Questions about a small helical binder and the effector binding protein of Cyclobacterium

A phenylalanine on an exposed loop gives this site its character: it offers an aromatic face that a binder can cover. The target is the transcription activator effector binding protein from Cyclobacterium, and the sequence used may be one domain of it. Every structure and every verdict here comes from a model's prediction; nothing has been measured at the bench.

Target sequence: MQAQIIMMNAKQLVGFNSPMSIMRNKTQALWKRFMKQNTIESSEFIAMQIYGPDYFSTFDPTKAFQQWACVEVDNLELIPEEMAPVLIPAGLYAKFNYKGPSTDHSIYDYIYRQWLPKSKYTIDNRPHFQVMGEKYSNTSSDSEEEIWIPILNK
Starting binder sequence: DDDDDDEEDEELLAAEILLIYRILKAGLEEYDPILDRLGIDDKEERRRKIDELIDAIMRFLVSRGIDEDLFKLVVSAMLSSENFRRFFE

Structure prediction before any mutation:
Amino acid sequence: MQAQIIMMNAKQLVGFNSPMSIMRNKTQALWKRFMKQNTIESSEFIAMQIYGPDYFSTFDPTKAFQQWACVEVDNLELIPEEMAPVLIPAGLYAKFNYKGPSTDHSIYDYIYRQWLPKSKYTIDNRPHFQVMGEKYSNTSSDSEEEIWIPILNK
Amino acid sequence: DDDDDDEEDEELLAAEILLIYRILKAGLEEYDPILDRLGIDDKEERRRKIDELIDAIMRFLVSRGIDEDLFKLVVSAMLSSENFRRFFE
């Protein structure tokens, strides 16, 4: 599997967020709320994780991060009442196209054990996100999604 | 749907995550100086040995009922952190 290295423009998003941690993951509840209340039509939804400045300096599965369930919008002038605005900053990202069960973490194992150590990049302190389009499925073994990792040249 | 079931599932999941983490942490920290004593200095050979250790730990924990996908989640999360990426750099 090859990473695509992309200099991405900023993305304007609206959605719901919830604090959670690796040990107390509330992703299902967050997406249930988003899908129940979202009125914005889109072919893609975005899952995004926002970490504090020291989140990646040491591993601690109890550390909190903000998980977002979002949709991209053209502008932030009219935000649905119960949604909040958020940006994905512009910058350099590594994009991985994943096909397989959405519950399988083999792609992240590959990224952090195989790809990243052999690359000239390190992880930057910007949001991580996944793009779930029309081929995404919670129940299909042929689900497809994009995994975007913020990177810097070493 | 059931709040009581959800809370018990979360506690079991948290316990498994901590178990995986502690075993991986101990293995990596103890094995690194062993590689030094064995004279394994080549960067790629050390990375291969570390990968073999992680895979051995996975096979053991999976044989004891730990979900393989959960193990991979914890490994990837640990290796996203600077203090554990050093074993591969």

That phenylalanine is the target's Phe59. The starting binder, a three-helix protein of 89 residues, reaches it with Tyr21 of helix 1, with Ala77 and Met78 of helix 3, and with the loop that follows. Helix 1 also packs on the target's Met23, and helix 2 faces the target's Arg113 with acidic residues. Each candidate below alters the parent sequence, meaning the most favored design so far.

What does the first candidate, S80A, do near the end of helix 3?

Result: It is strongly favored by the calculation, and S80A joins the parent sequence. Ser80 packs on the target's Phe56 and Tyr112, and Ala80 keeps both contacts. A plausible reason is that a small nonpolar side chain suits these rings better than a hydroxyl does. The pose also shifts, bringing the binder's Ile17 onto the target's Pro61, so the gain may not be wholly local.

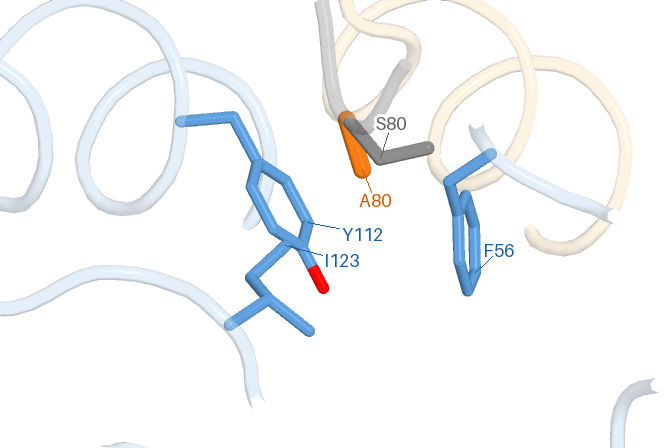
S80A with the target's Phe56, Tyr112 and Ile123; the old side chain is gray, the new one orange and the target's residues blue. Here and below, any dashes link polar atoms that lie close in one sampled model; the text follows the consensus of the predictions, so the two can differ.

How does the candidate D51Y + K72F + M78F fare, with one edit on helix 2 and two on helix 3?

Result: Predicted affinity is much lower, and the parent sequence stands. In the parent, Asp51 forms a salt bridge with the target's Arg113, Lys72 forms one with the target's Glu145 and also hydrogen-bonds to the backbone of Ser102, and Met78 packs on Phe59. The model cannot place the new version with confidence. The loss of polar partners at 51 and 72 may contribute, but the three edits are not separated.

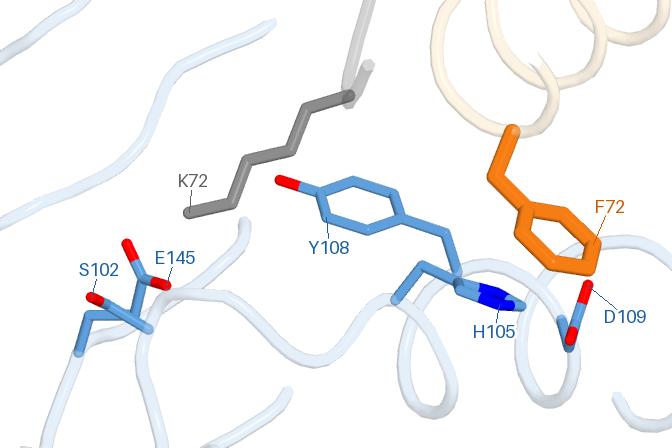
K72F, laid onto the earlier design's pose, with the target's Ser102, His105, Tyr108, Asp109 and Glu145.

What follows from L18V + L70M + N83V, spread over helix 1, helix 3 and the last loop?

Result: The candidate is much less likely to bind, by the model, and is set aside. Leu18 packs on the target's Met23, Leu70 on its Ile22 and Asn25, and Asn83 on its Thr58. No trustworthy pose emerges for the replacements. Two of the edits merely trade one nonpolar side chain for another, and the contacts do not explain so large a drop.

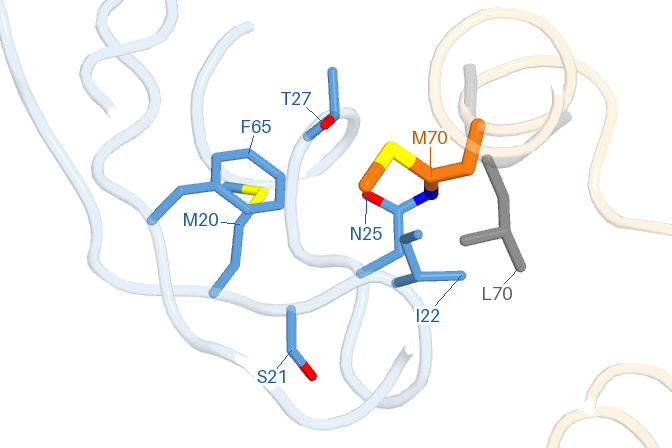
L70M with the target's Met20, Ser21, Ile22, Asn25, Thr27 and Phe65.

And L18F + S76L + F88I, which changes side-chain size in three places?

Result: This is a far poorer predicted binder, so the parent sequence is unchanged. Leu18 packs on the target's Met23, Phe88 on Arg113 and Pro117, while Ser76 only grazes Phe56, Tyr108 and Tyr112. The modelled placement of the new version is unreliable. Leucine may be too bulky for the spot where Ser76 sits so lightly, though the other two edits could matter as much.

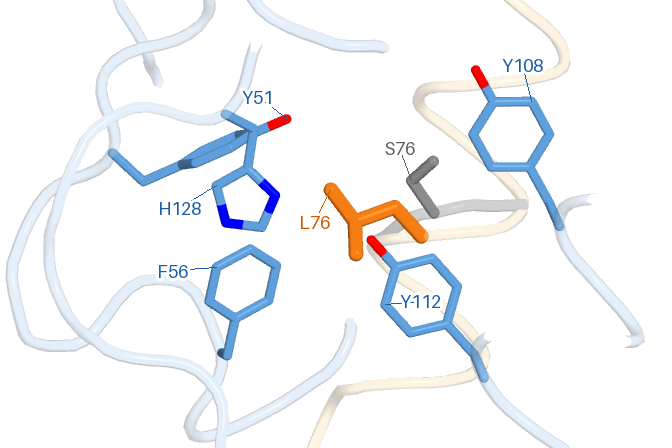
S76L with the target's Tyr51, Phe56, Tyr108, Tyr112 and His128.

Does A15L + R47Y + E82A, touching helix 1, helix 2 and the last loop, change the picture?

Result: It is disfavored by the calculation, by a plain margin, and is not kept. Arg47 hydrogen-bonds to the backbone of the target's Arg113; Tyr47 packs on Pro117 instead. Ala82 keeps the backbone pairing with Phe56 but loses Glu82's packing on Ser57, and Leu15 finds no lasting contact. The pose shifts too, and Tyr21 leaves the target's Asp60 and Pro61. The lost hydrogen bond at 47 is one possible cause among several.

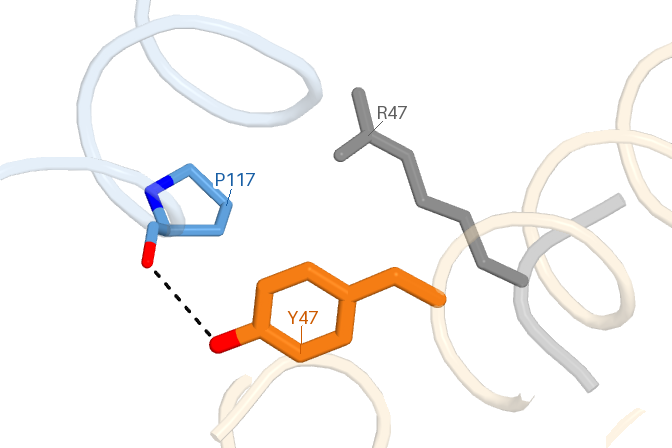
R47Y, with the old binder laid onto the new pose, and the target's Pro117.

What does M78K do by itself, in the middle of the helix 3 surface?

Result: The edit is predicted to be very harmful, and methionine stays. Met78 packs on the target's Phe59, whereas the model offers no dependable pose with Lys78. Because this is a single edit, the effect belongs to it: a charged side chain probably pays a price for sitting against an aromatic ring where a nonpolar one fitted.

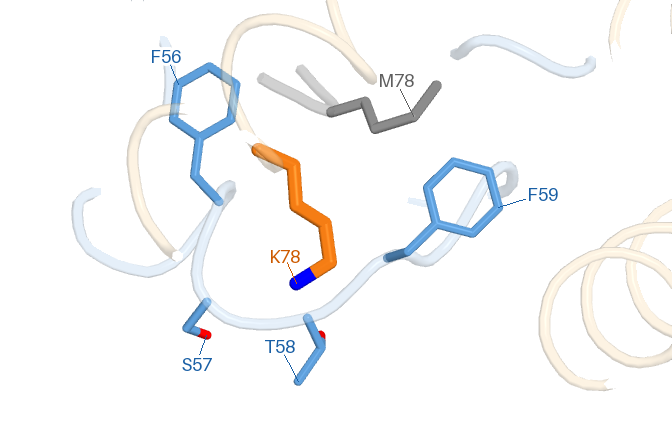
M78K with the target's Phe56, Ser57, Thr58 and Phe59.

How about D51A + M78L + F88E, on helix 2, helix 3 and the last loop?

Result: Predicted affinity falls steeply, and the parent sequence is retained. Asp51 has its salt bridge with the target's Arg113, Met78 its packing on Phe59, and Phe88 its packing on Arg113 and Pro117. The new side chains have no confident placement. Alanine cannot replace the polar contact at 51, which may be part of the problem, but no single edit can be blamed.

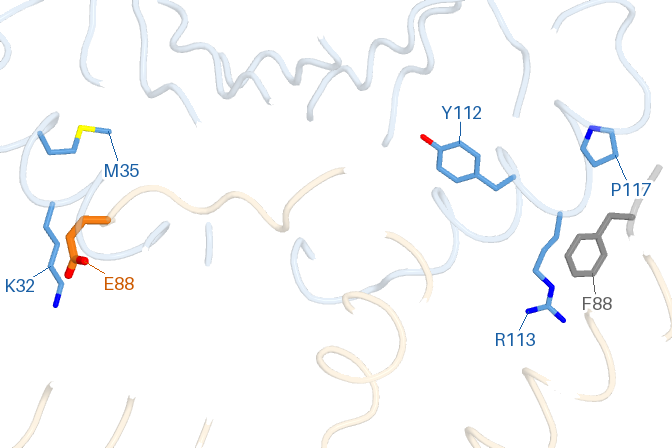
F88E, laid onto the earlier design's pose, with the target's Lys32, Met35, Tyr112, Arg113 and Pro117.

What comes of I54V + K72H + N83E, on helix 2, helix 3 and the last loop?

Result: This is a far better predicted binder, and all three edits enter the parent sequence. Val54 still packs on the target's Arg113. His72 gives up Lys72's contacts with Ser102 and Glu145, but packs on His105, Ser106 and Asp109 and hydrogen-bonds to Asp109. Glu83 keeps the packing on Thr58 and adds a side-chain hydrogen bond to the backbone of Phe59, plus backbone pairing with Ser57. These new polar contacts may account for the gain, though the pose also shifts and the edits are not separated.

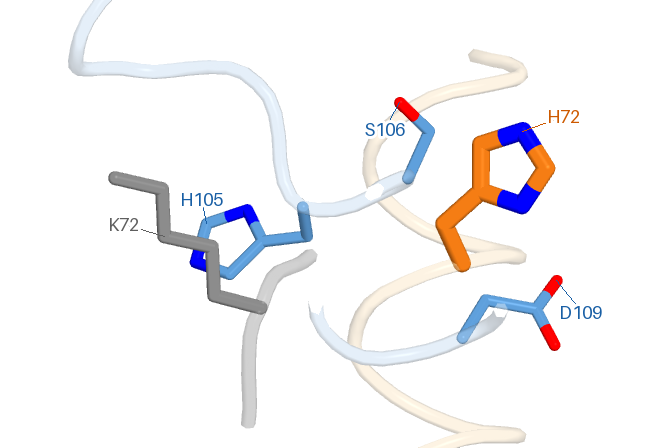
K72H, with the old binder laid onto the new pose, and the target's His105, Ser106 and Asp109.

Can L73Y + E83H + F84Y, one edit on helix 3 and two in the loop, add to that?

Result: The candidate is less likely to bind, by the model, and is dropped. Tyr73 keeps the contact with the target's His105 and adds Ile22, and Tyr84 still packs on Phe59. His83 retains the backbone pairing with Ser57 and the packing on Thr58, but not Glu83's hydrogen bond to the backbone of Phe59. That loss is the clearest candidate for a cause, without being proven.

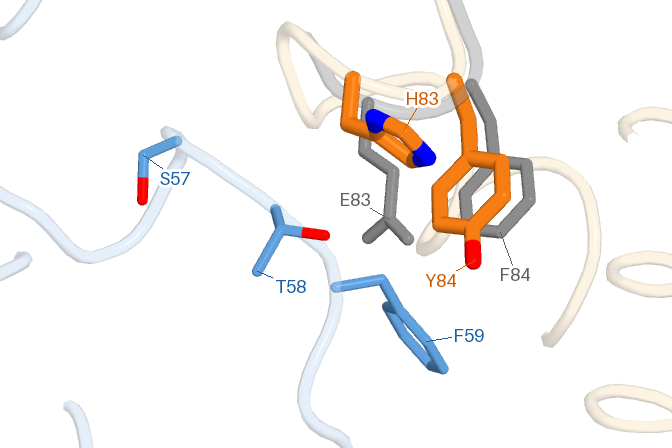
E83H and F84Y with the target's Ser57, Thr58 and Phe59.

What if the last loop takes E82V + R85Y + F88Y?

Result: It is strongly disfavored by the calculation, and the loop stays as it was. Glu82 packs on the target's Ser57 and pairs through its backbone with Phe56; Phe88 packs on Arg113 and Pro117; Arg85 hardly meets Leu116, Thr122 and Ile123. The variant's pose is too uncertain to read, so the contacts leave the size of the drop unexplained.

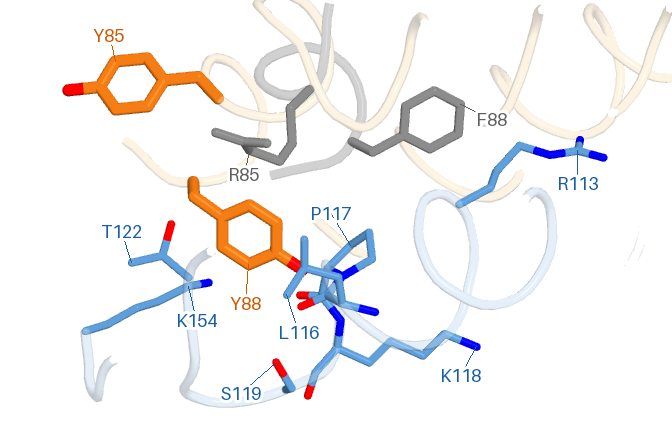
F88Y and R85Y, laid onto the earlier design's pose, with the target's Arg113, Leu116, Pro117, Lys118, Ser119, Thr122 and Lys154.

How does V54Q + D69E + V75N perform, with more polar groups on helices 2 and 3?

Result: Predicted affinity is much lower, and none of the edits is carried forward. Gln54 hydrogen-bonds to the target's Arg113 and Asn75 to its Asp109, so polar contacts are gained. But Asp69 hydrogen-bonds to His105, side chain and backbone, and Glu69 turns to Thr103 instead. The longer acid may no longer suit His105, an inference that the other two edits leave uncertain.

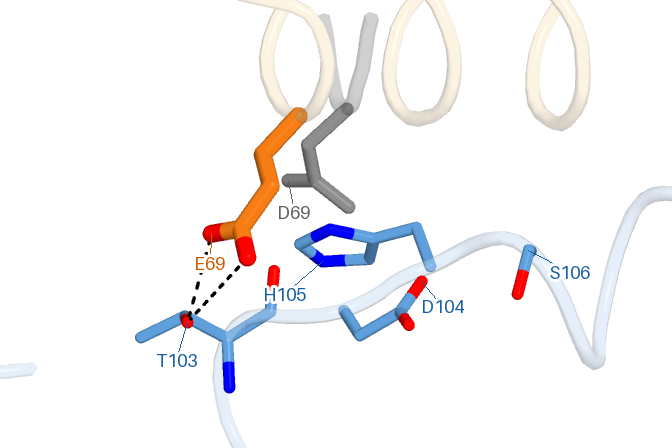
D69E with the target's Thr103, Asp104, His105 and Ser106.

What happens with three lysines in the last loop, E82K + E83K + R85K?

Result: The combination is predicted to be very harmful, and the parent sequence remains. Glu83 hydrogen-bonds to the backbone of the target's Phe59, and both glutamates take part in backbone pairing, with Phe56 and Ser57. None of this can be confirmed in the new version, whose pose is not reliable. Reversing two charges may upset the loop, while R85K keeps its charge; the individual shares are unknown.

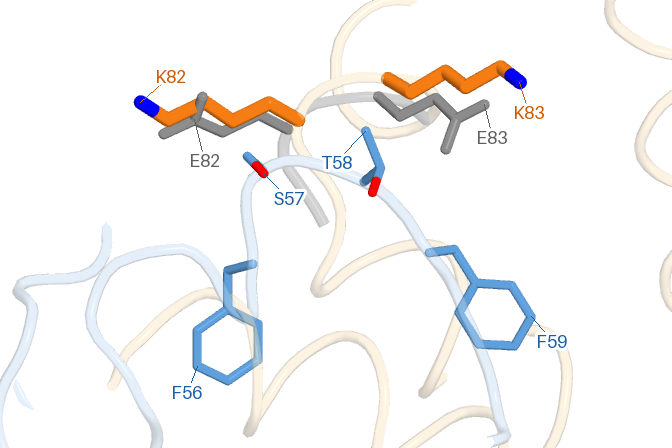
E83K and E82K, laid onto the earlier design's pose, with the target's Phe56, Ser57, Thr58 and Phe59.

Do larger side chains help in D69Y + A77Y + S81Q, on helix 3 and the loop after it?

Result: No, this is a much poorer predicted binder, and it is rejected. Tyr77 makes many contacts, with the target's Ile22, Tyr55, Phe56, Phe59 and Asp60, and Gln81 swaps Phe59 for Phe56. Yet Tyr69 loses the hydrogen bonds to His105, and the binder's Ile17 and Leu18 come away from Met23. The bulk of Tyr77 may push helix 1 off its place, though the edits came together.

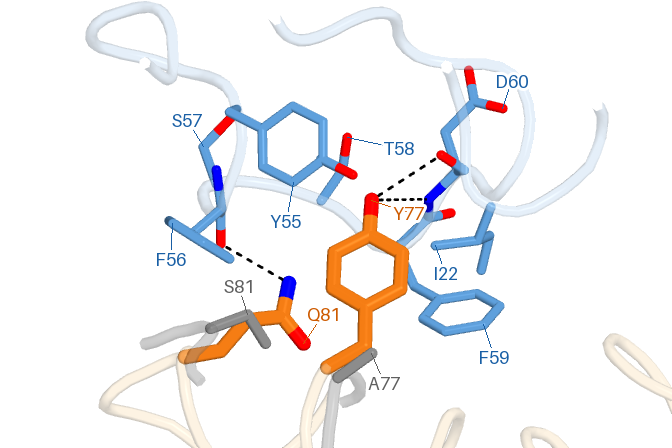
A77Y and S81Q with the target's Ile22, Tyr55, Phe56, Ser57, Thr58, Phe59 and Asp60.

What is the effect of L18P + D51V + V75A, one edit on each helix?

Result: The candidate is far less likely to bind, by the model, and is discarded. Pro18 still packs on the target's Met23, and Ala75 only brushes Asp109. Val51 packs on Arg113 but has neither the salt bridge with it nor the hydrogen bond to Gln114 that Asp51 makes. Losing those polar contacts may weigh on the result, as may the shifted pose, in which Asp69 leaves His105.

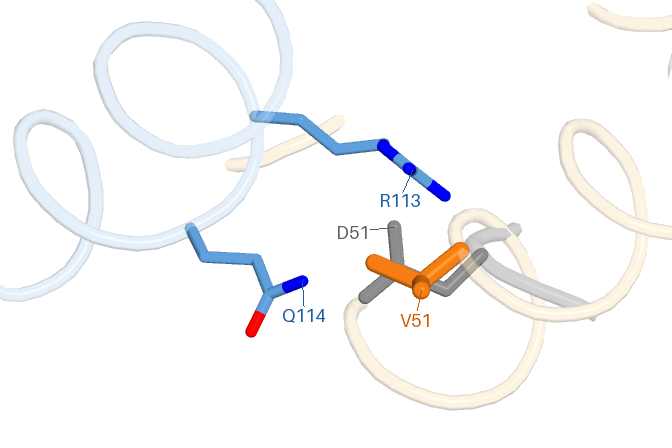
D51V with the target's Arg113 and Gln114.

Is a longer acid tolerated in D51E + D55E + R85Y, on helix 2 and the last loop?

Result: The set is heavily disfavored by the calculation, so the aspartates stay. Asp51 and Asp55 each form a salt bridge with the target's Arg113. Glu51 merely packs on it, and Glu55 and Tyr85 settle on nothing. Charge is preserved at 51 and 55, so the extra length is a likely culprit, with R85Y as a confounding edit.

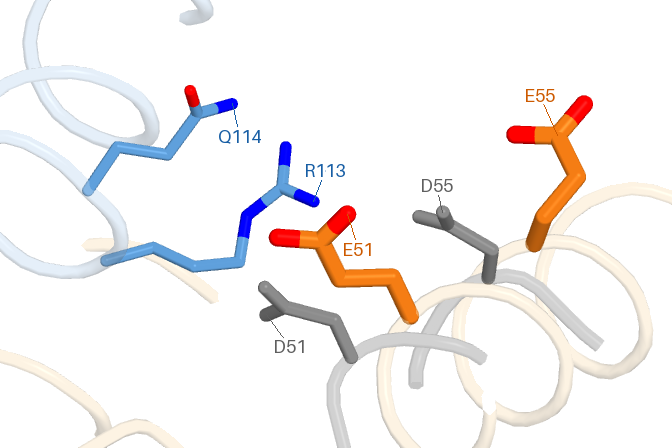
D51E and D55E with the target's Arg113 and Gln114.

And D6E + D51N + L79A, on helices 1, 2 and 3?

Result: This is a better predicted binder, by a plain margin, and its three edits are adopted. Residue 6 touches nothing on the target before or after. Asn51 replaces the salt bridge with a hydrogen bond to Arg113, and Ala79 still packs on Tyr112 and Arg113. A smaller side chain may be enough at 79. Elsewhere, Leu73 gains the target's Ile22 and Arg85 a hydrogen bond to Thr122; which edit matters most is unknown.

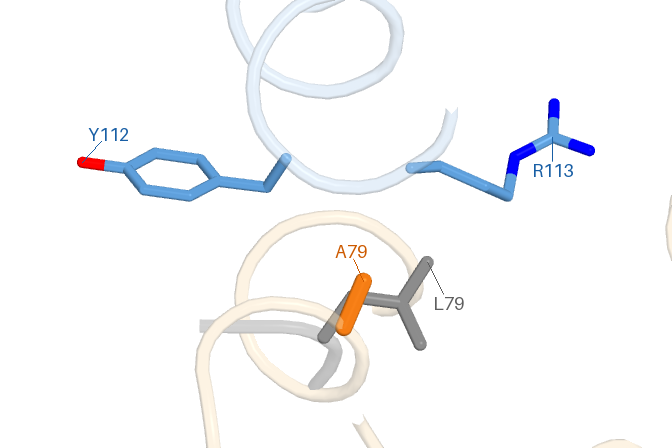
L79A with the target's Tyr112 and Arg113.

The most favored design overall therefore carries S80A, I54V, K72H, N83E, D6E, D51N and L79A, and it is predicted to be a far better binder than the start.

Final binder sequence: DDDDDEEEDEELLAAEILLIYRILKAGLEEYDPILDRLGIDDKEERRRKINELVDAIMRFLVSRGIDEDLFHLVVSAMAASEEFRRFFE

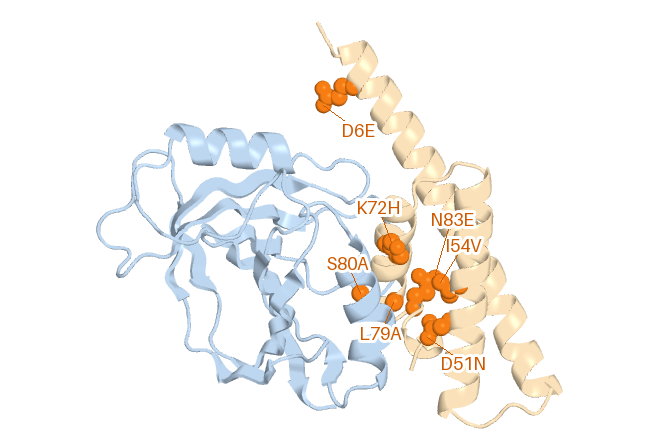
The whole final complex, target pale blue and binder pale orange, with the side chains that differ from the start as orange spheres.

What, then, does this target want from a binder? The predictions favor a nonpolar cover for Phe59, with Met78 at its center: lysine there fails alone, and phenylalanine and leucine fail in company. Small residues suit the neighboring helix 3 surface, most clearly Ala80, and probably Ala77 and Ala79. Near Arg113, position 51 favors a short side chain that keeps a polar contact, Asn or Asp, while Asp55 supplies the salt bridge and Val54 the packing. Asp69 and His72 serve the polar patch around His105 and Asp109. In the loop, Glu83 reaches the backbone of Phe59, and Phe88 covers Pro117. The model gives reason to avoid charge against Phe59, bulk at 76 and 77, and longer acids at 51, 55 and 69, although all but the first of these warnings rest on edits made together. More contacts alone do not promise a better predicted binder.